The target is a regulatory protein from Micromonosporaceae.

Target sequence: MKIYVDTAGKQLTASKDPEPKNDQHGKQRNEKDTGRPLWSTQVFVMDETGGEVIAVTTAGEKPSVRQGQLVQPVQLEAVPWSMEQNGKARSGVSFRAAEIKAVEVRTAK

Starting nanobody, numbered sequentially rather than by an antibody scheme: QVQLQESGGGLVQAGGSLRLSCAVSGIAVSKVTVYWYRQAPGKQRELVAIINKHGYKLYADSAKGRFTISRDNTKNTVYLQMDNLKPEDTAVYYCNAIRGLDSYWGQGTQVTVSS

Modelled complex:
């Protein structure tokens, strides 16, 4: 079951330029089914109740976004994960999207 | 017209404090999301802090625990209180206000932290 994130009413800002999503050896990881390279884009997500920082994984072309731009992830999915580390349960949520687009804004005067 | 003017920068010794101001004219500051960015020579501009139009705040890791963003609707001004300053905080600081698809930038204020 896929969990899609509703971004309506949220303001999303790229906090860094997209970076290759690398394995422990510094090699860019690939999506298993397609072989497409993986990218990670850090995003500030804010709404009227608060905000958080997430990392959004995409596959294929490097996202055409830059630090400081408003962005819109396409089909943003929350992927819950869990693991045991040193006898303790660890869990979290990862995020992926089909792509990340810059939201066109203008310097208005 | 909407205009943003930063002020409050200057030279300060490490461990010191500065308060930056972003004076907004032409729109109520309660109707925009305001960002503080900084850019050191030879580096990419980096996001420091955000206050959205509802008053909620978010900080970059480099700013957490040392910097505080706030807003005064009466003075139509957003502040960045910077405490325990380090030489690494040396940069030009910019405010950016966003309303919908419109983006407004100030001209920046220099902050220099000496060791």
């Amino acid at each position: 079951m896929k969990i899609y994130v509703d971004t309506a009413g949220k303001q999303l800002t790229a906090s860094k330029d997209p970076e290759p999503k690398n394995d422990q050896h510094g090699k860019q990881r690939n999506e298993k089914d397609t072989g497409r390279p993986l990218w990670s884009t850090q995003v500030f997500v804010m709404d009227e109740t608060g905000g958080e920082v997430i990392a959004v994984t995409t596959a294929g072309e490097k996202p055409s976004v830059r630090q400081g731009q408003l962005v819109q992830p396409v089909q943003l999915e929350a992927v819950p994960w869990s693991m045991e580390q040193n006898g303790k349960a660890r869990s979290g949520v990862s995020f992926r999207a089909a792509e990340i687009k810059a939201v066109e804004v203008r310097t208005a005067k | 017209q909407v205009q943003l003017q930063e002020s409050g920068g200057g030279l300060v010794q490490a461990g010191g404090s500065l308060r930056l101001s972003c004076a907004v004219s032409g729109i109520a500051v309660s109707k925009v999301t305001v960002y503080w960015y900084r850019q050191a020579p030879g580096k990419q501009r980096e996001l420091v802090a955000i206050i959205n139009k509802h008053g909620y705040k978010l900080y970059a890791d480099s700013a957490k625990g040392r910097f505080t963003i706030s807003r005064d609707n009466t003075k139509n001004t957003v502040y960045l209180q910077m405490d325990n300053l380090k030489p690494e905080d040396t940069a030009v600081y910019y405010c950016n206000a966003i309303r919908g698809l419109d983006s407004y930038w100030g001209q920046g204020t220099q902050v220099t932290v000496s060791s």

All structures and outcomes here are computed predictions about the binding interface, not measurements.

## Tyr104Arg

The interface with the target after Tyr104Arg is predicted to be less stable. The mutation replaces an aromatic ring in the binder's CDR3 with a flexible, positive side chain. Neither the starting design nor the mutant settles into a reliable position on the target, so contacts cannot explain the difference. The starting design remains the running best.

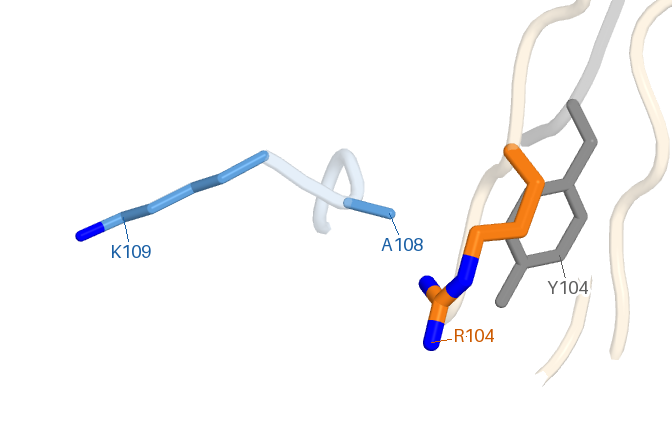
Tyr104Arg near target Ala108 and Lys109, with the old side chain in gray, the new one in orange and target residues in blue. In every panel, a dashed line is a polar contact in that particular model; the text goes by what most predictions agree on, which may be fewer bonds.

## Ser103Asn

Next to the running best, the Ser103Asn mutant is expected to bind the target less well. This CDR3 side chain stays polar but grows from a hydroxyl to an amide. The placement is uncertain both before and after, leaving the cause open, and the mutation is dropped.

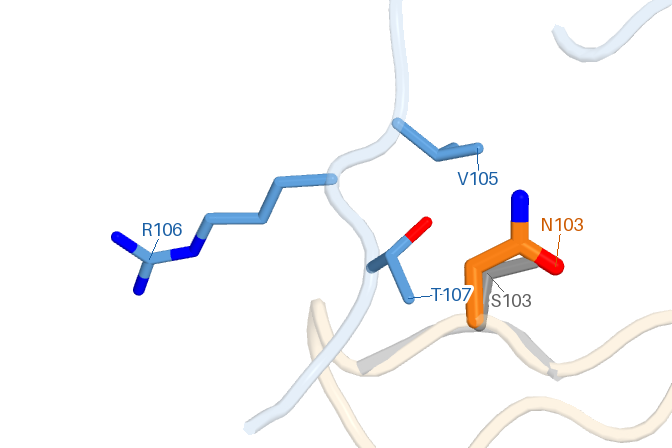
Ser103Asn near target Val105, Arg106 and Thr107, with the old binder laid onto the new pose.

## Tyr35Phe, His54Gly, Ser103Gln and Tyr104Lys

If Tyr35Phe, His54Gly, Ser103Gln and Tyr104Lys are made together, predicted binding is poorer. The binder loses a hydroxyl in CDR1 and a ring in CDR2, while CDR3 takes on a longer amide and a positive charge. There is still no dependable pose, and no single mutation can be blamed. None is kept.

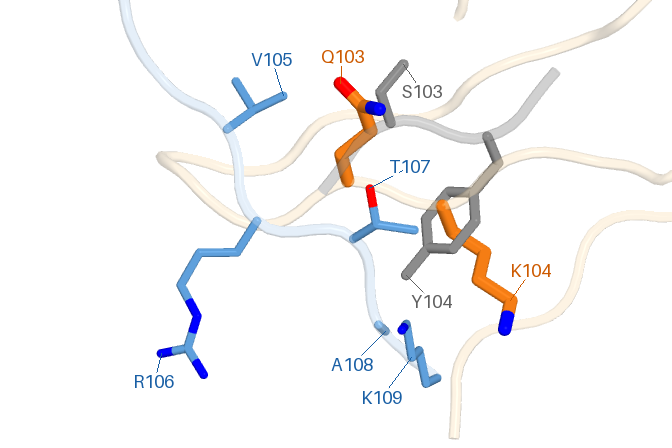
Ser103Gln and Tyr104Lys beside the target stretch from Val105 to Lys109.

## His54Tyr

Introducing His54Tyr into the binder raises its predicted affinity for the target. With histidine at this CDR2 position the binder has no clear placement, whereas the tyrosine rests against target Asp47 and Glu48. Its larger ring plausibly covers more of these residues, while its hydroxyl tolerates the polar surroundings. The mutant becomes the running best.

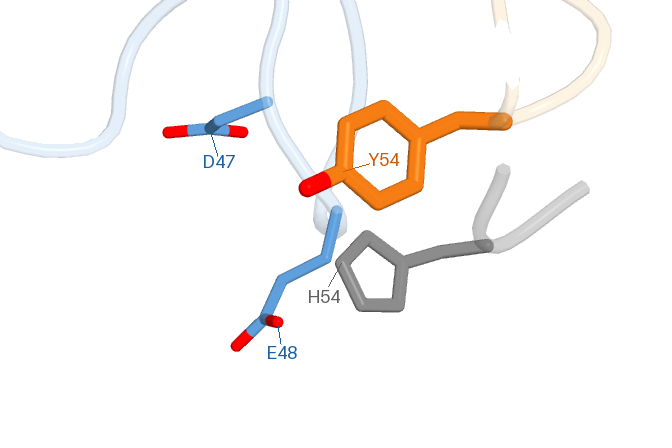
His54Tyr beside target Asp47 and Glu48.

## Tyr56His

Tyr56His pushes predicted binding upward. In CDR2, the tyrosine lies against target Thr49 and Gly50 and hydrogen bonds to the backbone of Thr49. Histidine lies against the same residues but bonds to the backbone of target Glu48 and Gly50 instead. The smaller ring, whose nitrogens can donate or accept hydrogen bonds, may match this turn better.

Elsewhere, binder Tyr35 comes into contact with target Thr13, and binder Leu58 with target Gly51. His56 is carried forward.

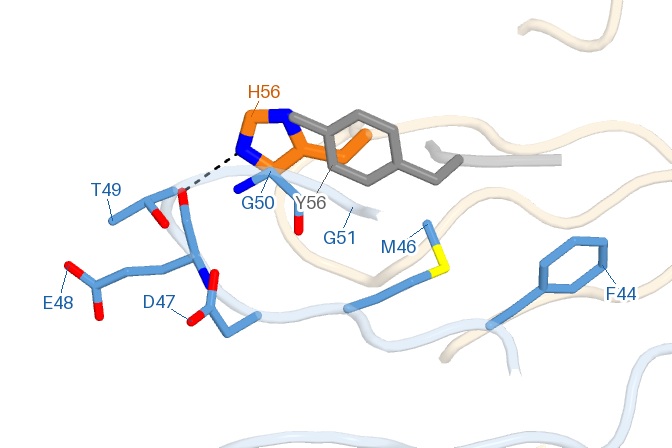
Tyr56His with target Phe44 and the stretch from Met46 to Gly51.

## Thr33Ile and Leu58Phe

Thr33Ile with Leu58Phe seems to hurt modelled binding badly. In the running best, Thr33 in CDR1 touches and hydrogen bonds to target Gln11, and Leu58 in CDR2 sits against target Phe44, Met46 and Gly51. The mutant can no longer be placed reliably. Isoleucine cannot make the side-chain hydrogen bond, and phenylalanine may be too bulky, so either could be responsible. Both are dropped.

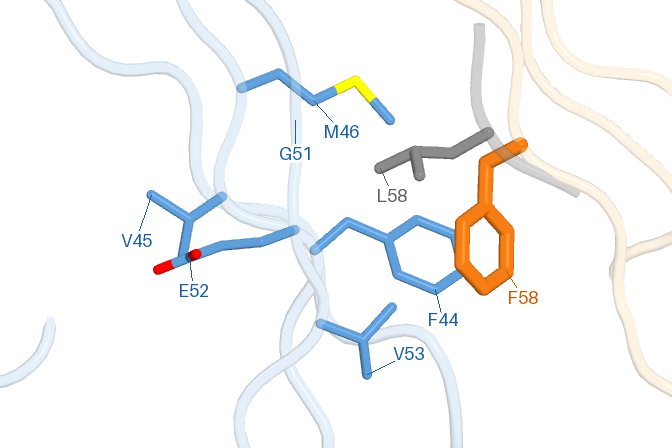
Leu58Phe near target Phe44, Met46 and Gly51.

## Tyr54Lys, Leu101Lys, Ser103Phe and Tyr104Asp

The interface after Tyr54Lys, Leu101Lys, Ser103Phe and Tyr104Asp is predicted to be far less stable. Beforehand, binder Tyr54 covers target Asp47 and Glu48, while CDR3 runs along the target's tail. There, binder Leu101 pairs backbone to backbone with Arg106, binder Ser103 does so with Arg106 and Ala108 while touching Val105, and binder Tyr104 leans on Ala108.

The mutant has no well-defined pose. New charges and a bulky ring could each disturb this arrangement, and their effects cannot be separated. The running best stands.

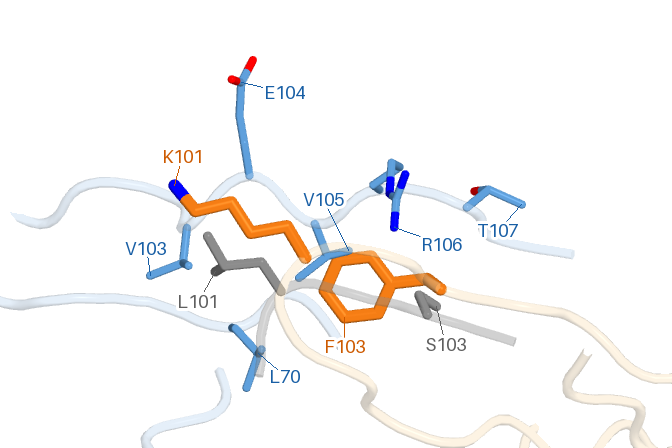
Ser103Phe and Leu101Lys near target Leu70 and Val103 to Thr107, with the mutant laid onto the earlier pose.

## Thr33Asp and Asp102Pro

Compared with the running best, the mutant carrying Thr33Asp and Asp102Pro is expected to bind much worse. Binder Thr33 hydrogen bonds to target Gln11, and Asp102 in CDR3 forms a salt bridge with target Arg106 and touches Ala108. After the mutations the pose is uncertain. Proline cannot form that bridge and may distort the paired backbone, though the new charge at position 33 could also contribute. Neither is kept.

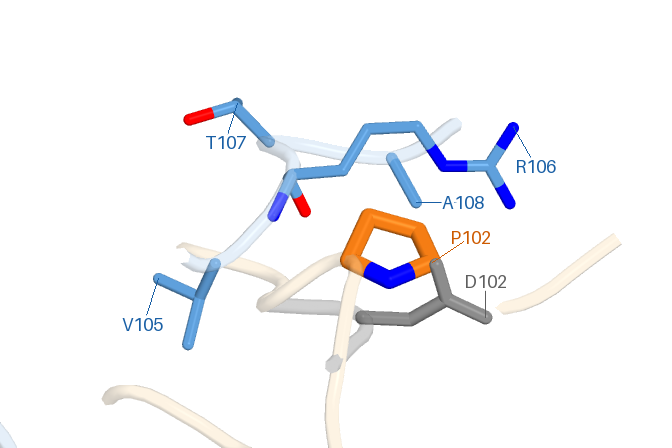
Asp102Pro near target Val105 to Ala108, with the mutant laid onto the earlier pose.

## Lys57Ile

If Lys57Ile is made, predicted binding is comparable. Lysine and isoleucine at this CDR2 position both only graze target Met46. The side chain probably lies too far toward the edge of the interface for the switch from charged to hydrophobic to matter. The running best keeps Lys57.

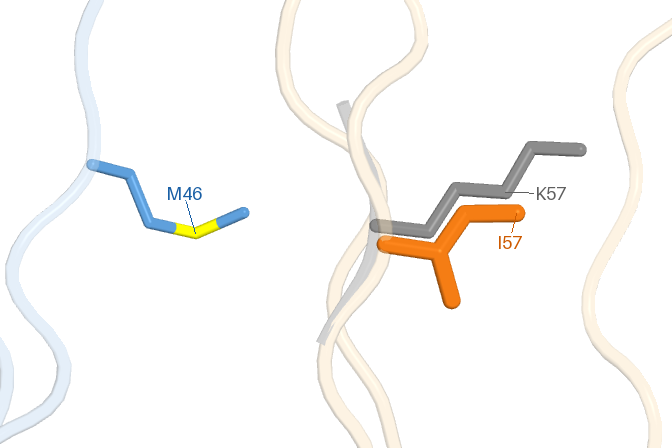
Lys57Ile beside target Met46.

## Tyr54Asn and Ser103Gly

Introducing Tyr54Asn and Ser103Gly sharply lowers the binder's predicted affinity. Binder Asn54 still reaches target Glu48 but loses the tyrosine's contact with Asp47. Binder Gly103 keeps the backbone hydrogen bonds to target Arg106 and Ala108, but has no side chain to meet Val105. Retaining those bonds is apparently not enough, although the loss cannot be divided between the two mutations. Both are discarded.

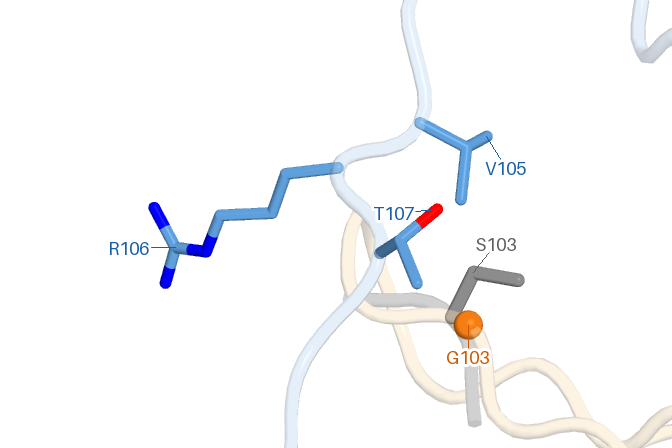
Ser103Gly beside target Val105, Arg106 and Thr107.

## Ile50Leu

Ile50Leu moves predicted binding downward. Ile50 in CDR2 nestles against target Thr13, Phe44 and Met46, whereas leucine only brushes Thr13. Binder Tyr35 also loses its contact with target Thr13, and binder Leu58 with target Gly51. Since the two side chains have the same size and similar hydrophobicity, this patch appears to select for shape, favoring a branch close to the backbone. Ile50 stays.

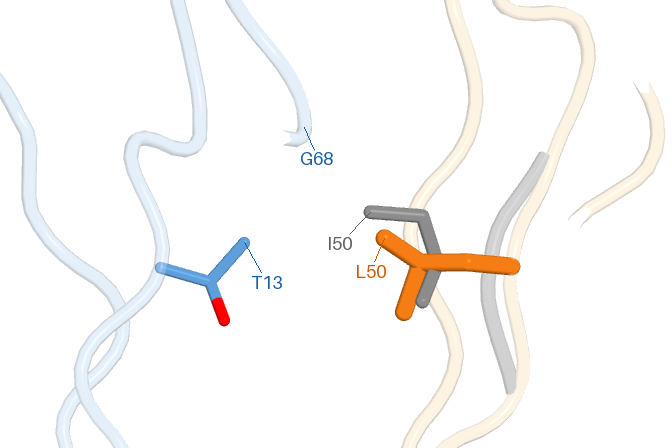
Ile50Leu near target Thr13 and Gly68, with the old binder laid onto the new pose.

## Leu101Phe

Leu101Phe appears to hurt predicted binding severely. Both residues make the backbone hydrogen bond from CDR3 to target Arg106, and phenylalanine adds a contact with target Val103. The contacts do not explain the loss, and they show that touching more of the target need not improve a design. Leu101 stays.

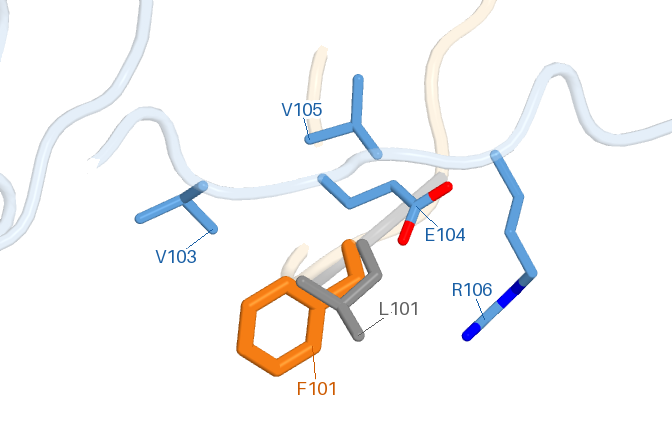
Leu101Phe beside target Val103 to Arg106.

## Leu58Thr

The modelled interface after Leu58Thr is much less stable. Binder Leu58 lies against target Phe44, Met46 and Gly51, and with threonine the binder loses its clear placement. A hydroxyl may be poorly accommodated on this nonpolar surface, or threonine's branch near the backbone may fit awkwardly. The mutation is dropped.

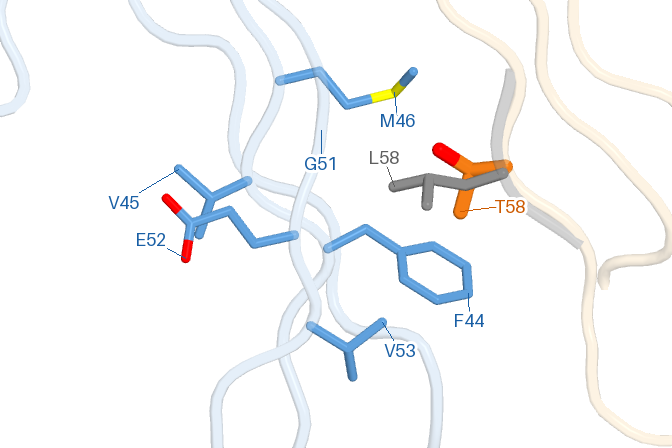
Leu58Thr near target Phe44, Met46 and Gly51, with the mutant laid onto the earlier pose.

## Leu58Ala and Ser103Ala

Next to the running best, the mutant with Leu58Ala and Ser103Ala is predicted to bind far better. Binder Ala58 still meets target Phe44 and Met46, giving up only Gly51. Binder Ala103 keeps serine's contact with target Val105 and its backbone hydrogen bonds to Arg106 and Ala108. Binder Tyr35 now also reaches target Leu70.

Small nonpolar side chains may let the surfaces sit closer without burying a hydroxyl. Neither mutation is tested alone, so the credit is shared, and both are carried forward.

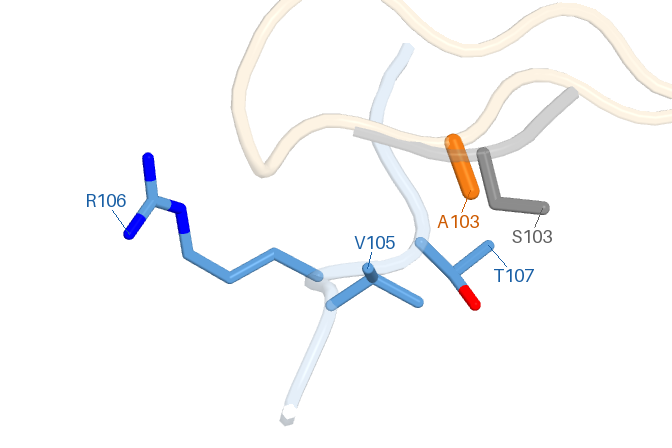
Ser103Ala beside target Val105, Arg106 and Thr107.

## Ala28Ser

If Ala28Ser is made, binding is expected to be much poorer. Ala28 in CDR1 has no consistent contact with the target, yet the mutant's pose becomes unreliable. No direct interaction accounts for this, and the running best is unchanged.

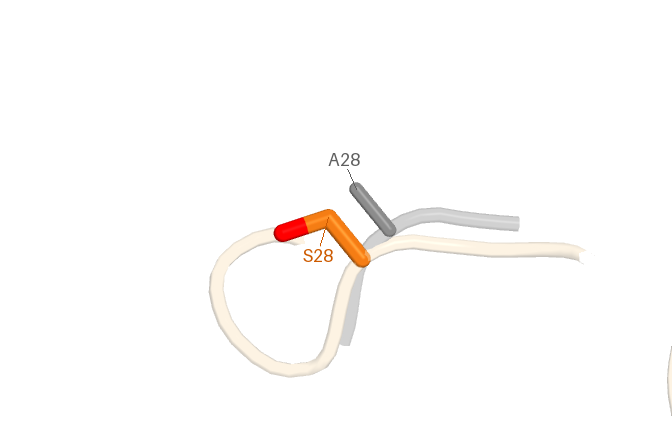
Ala28Ser, with no target residue close enough to be drawn.

## Ala28Ser, Ser30Thr, Lys31Ile and Thr33Ser

Introducing Ala28Ser, Ser30Thr, Lys31Ile and Thr33Ser into CDR1 raises predicted affinity. Binder positions 28, 30 and 31 make no lasting contact with the target before or after. Ser33 keeps threonine's hydrogen bond to target Gln11 but no longer presses against it, and binder Tyr35 now does. The backbone of framework Arg45 also gains a hydrogen bond to target Arg66.

The loop may seat the binder a little differently, but no mutation can be singled out. Ala28Ser, so costly alone, is tolerated in this company. All four enter the running best.

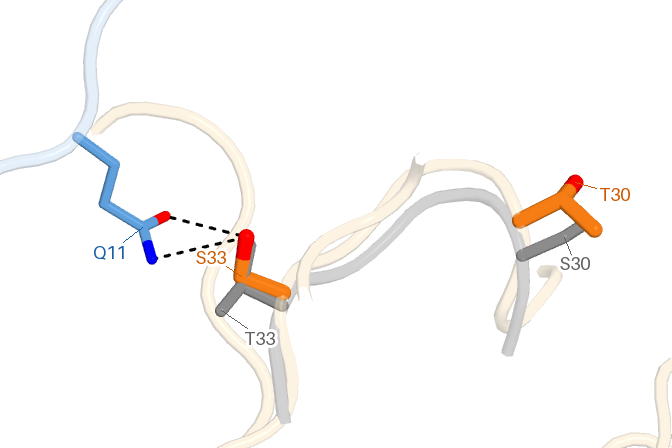
Thr33Ser and Ser30Thr, shown with target Gln11.

## Ser33His, Ile50His, His56Leu and Leu101Trp

Together, Ser33His, Ile50His, His56Leu and Leu101Trp push predicted binding steeply downward, and the pose becomes uncertain. A ring replaces the hydroxyl that bonds to target Gln11, and a polar residue replaces the isoleucine on target Thr13, Phe44 and Met46. Leucine cannot reproduce histidine's bonds to the backbone of target Glu48 and Gly50, and tryptophan adds bulk where the binder pairs with target Arg106. Any of these could contribute, and none is kept.

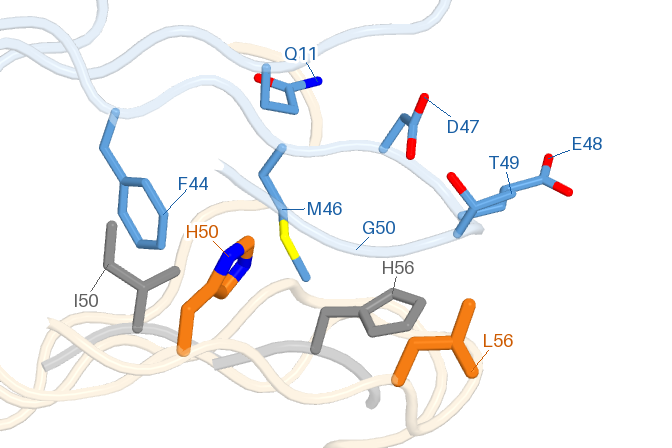
His56Leu and Ile50His near target Gln11, Phe44 and Met46 to Gly50.

## Tyr54Pro

Tyr54Pro seems to do great harm to modelled binding. Proline keeps the contact with target Glu48 but loses Asp47, as asparagine does at this position. The hydrogen bond from the backbone of binder Arg45 to target Arg66 also disappears. Tyrosine's reach across both acidic residues probably matters, and proline may additionally strain CDR2. Tyr54 stays.

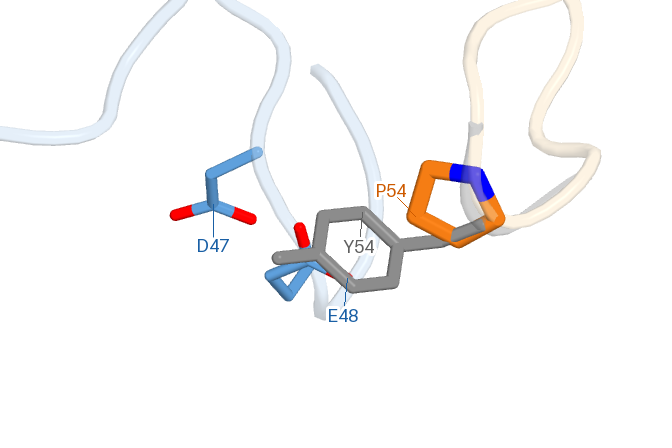
Tyr54Pro beside target Asp47 and Glu48.

## Ala103Trp

The interface after Ala103Trp is predicted to be far less stable. Binder Ala103 touches target Val105 while its backbone pairs with Arg106 and Ala108. With tryptophan, no reliable pose emerges. There is probably little room between the paired chains, which fits the poor showing of the mutants with asparagine, glutamine or phenylalanine here. Ala103 stays.

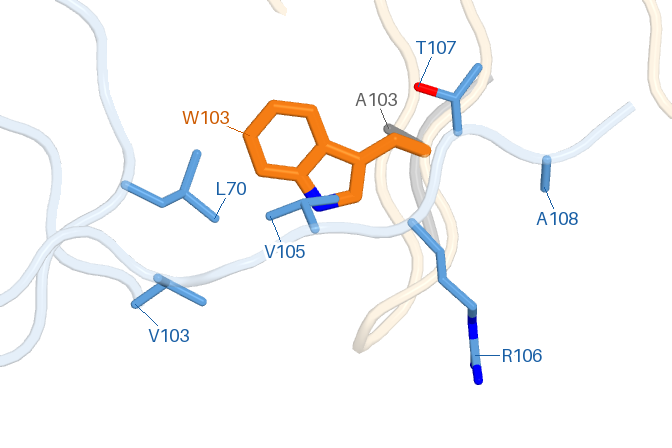
Ala103Trp near target Leu70, Val103 and Val105 to Ala108, with the mutant laid onto the earlier pose.

## The overall best

The best design carries Ala28Ser, Ser30Thr, Lys31Ile, Thr33Ser, His54Tyr, Tyr56His, Leu58Ala and Ser103Ala. It is predicted to bind far better than the start, and its interface is modelled with confidence.

Final sequence: QVQLQESGGGLVQAGGSLRLSCAVSGISVTIVSVYWYRQAPGKQRELVAIINKYGHKAYADSAKGRFTISRDNTKNTVYLQMDNLKPEDTAVYYCNAIRGLDAYWGQGTQVTVSS

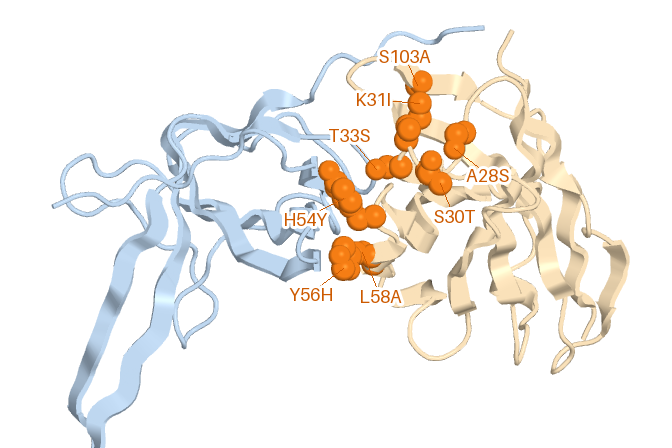
The final complex, with the target in pale blue, the binder in pale orange and side chains that differ from the start as orange spheres.

## What the target wants

On target Thr13, Phe44 and Met46, the predictions favor a closely fitted nonpolar surface, with isoleucine at binder position 50 and alanine at 58, the latter tested only alongside Ala103. Along target Asp47 to Gly50, they favor tyrosine at binder position 54 for coverage and histidine at 56 for hydrogen bonds to the target backbone. Binder Asn52 also bonds to the backbone there.

At the target's tail, the favored CDR3 pairs its backbone with Arg106 and Ala108. It has leucine at 101, aspartate at 102 for the salt bridge to target Arg106, a small alanine at 103 against target Val105, and tyrosine at 104 against target Ala108.

In CDR1, the better designs have a small hydroxyl side chain at 33 for target Gln11. In the final model, binder Tyr35 hydrogen bonds to target Gln11 and Thr13 and touches Leu70. The framework contributes too, though these positions are never varied: Tyr37, Arg45 and Leu47 engage target Arg66 to Gly68, and Asp61 forms a salt bridge with target Lys16. Binder Arg45 does sit close to the like charge of target Arg66.

The predictions argue against large rings at binder positions 101 and 103, threonine at 58, leucine at 50 and proline at 54. Combinations that remove the hydroxyl at 33 or the acid at 102 also fare badly. Overall, they favor fitted shape and preserved hydrogen bonds over added bulk.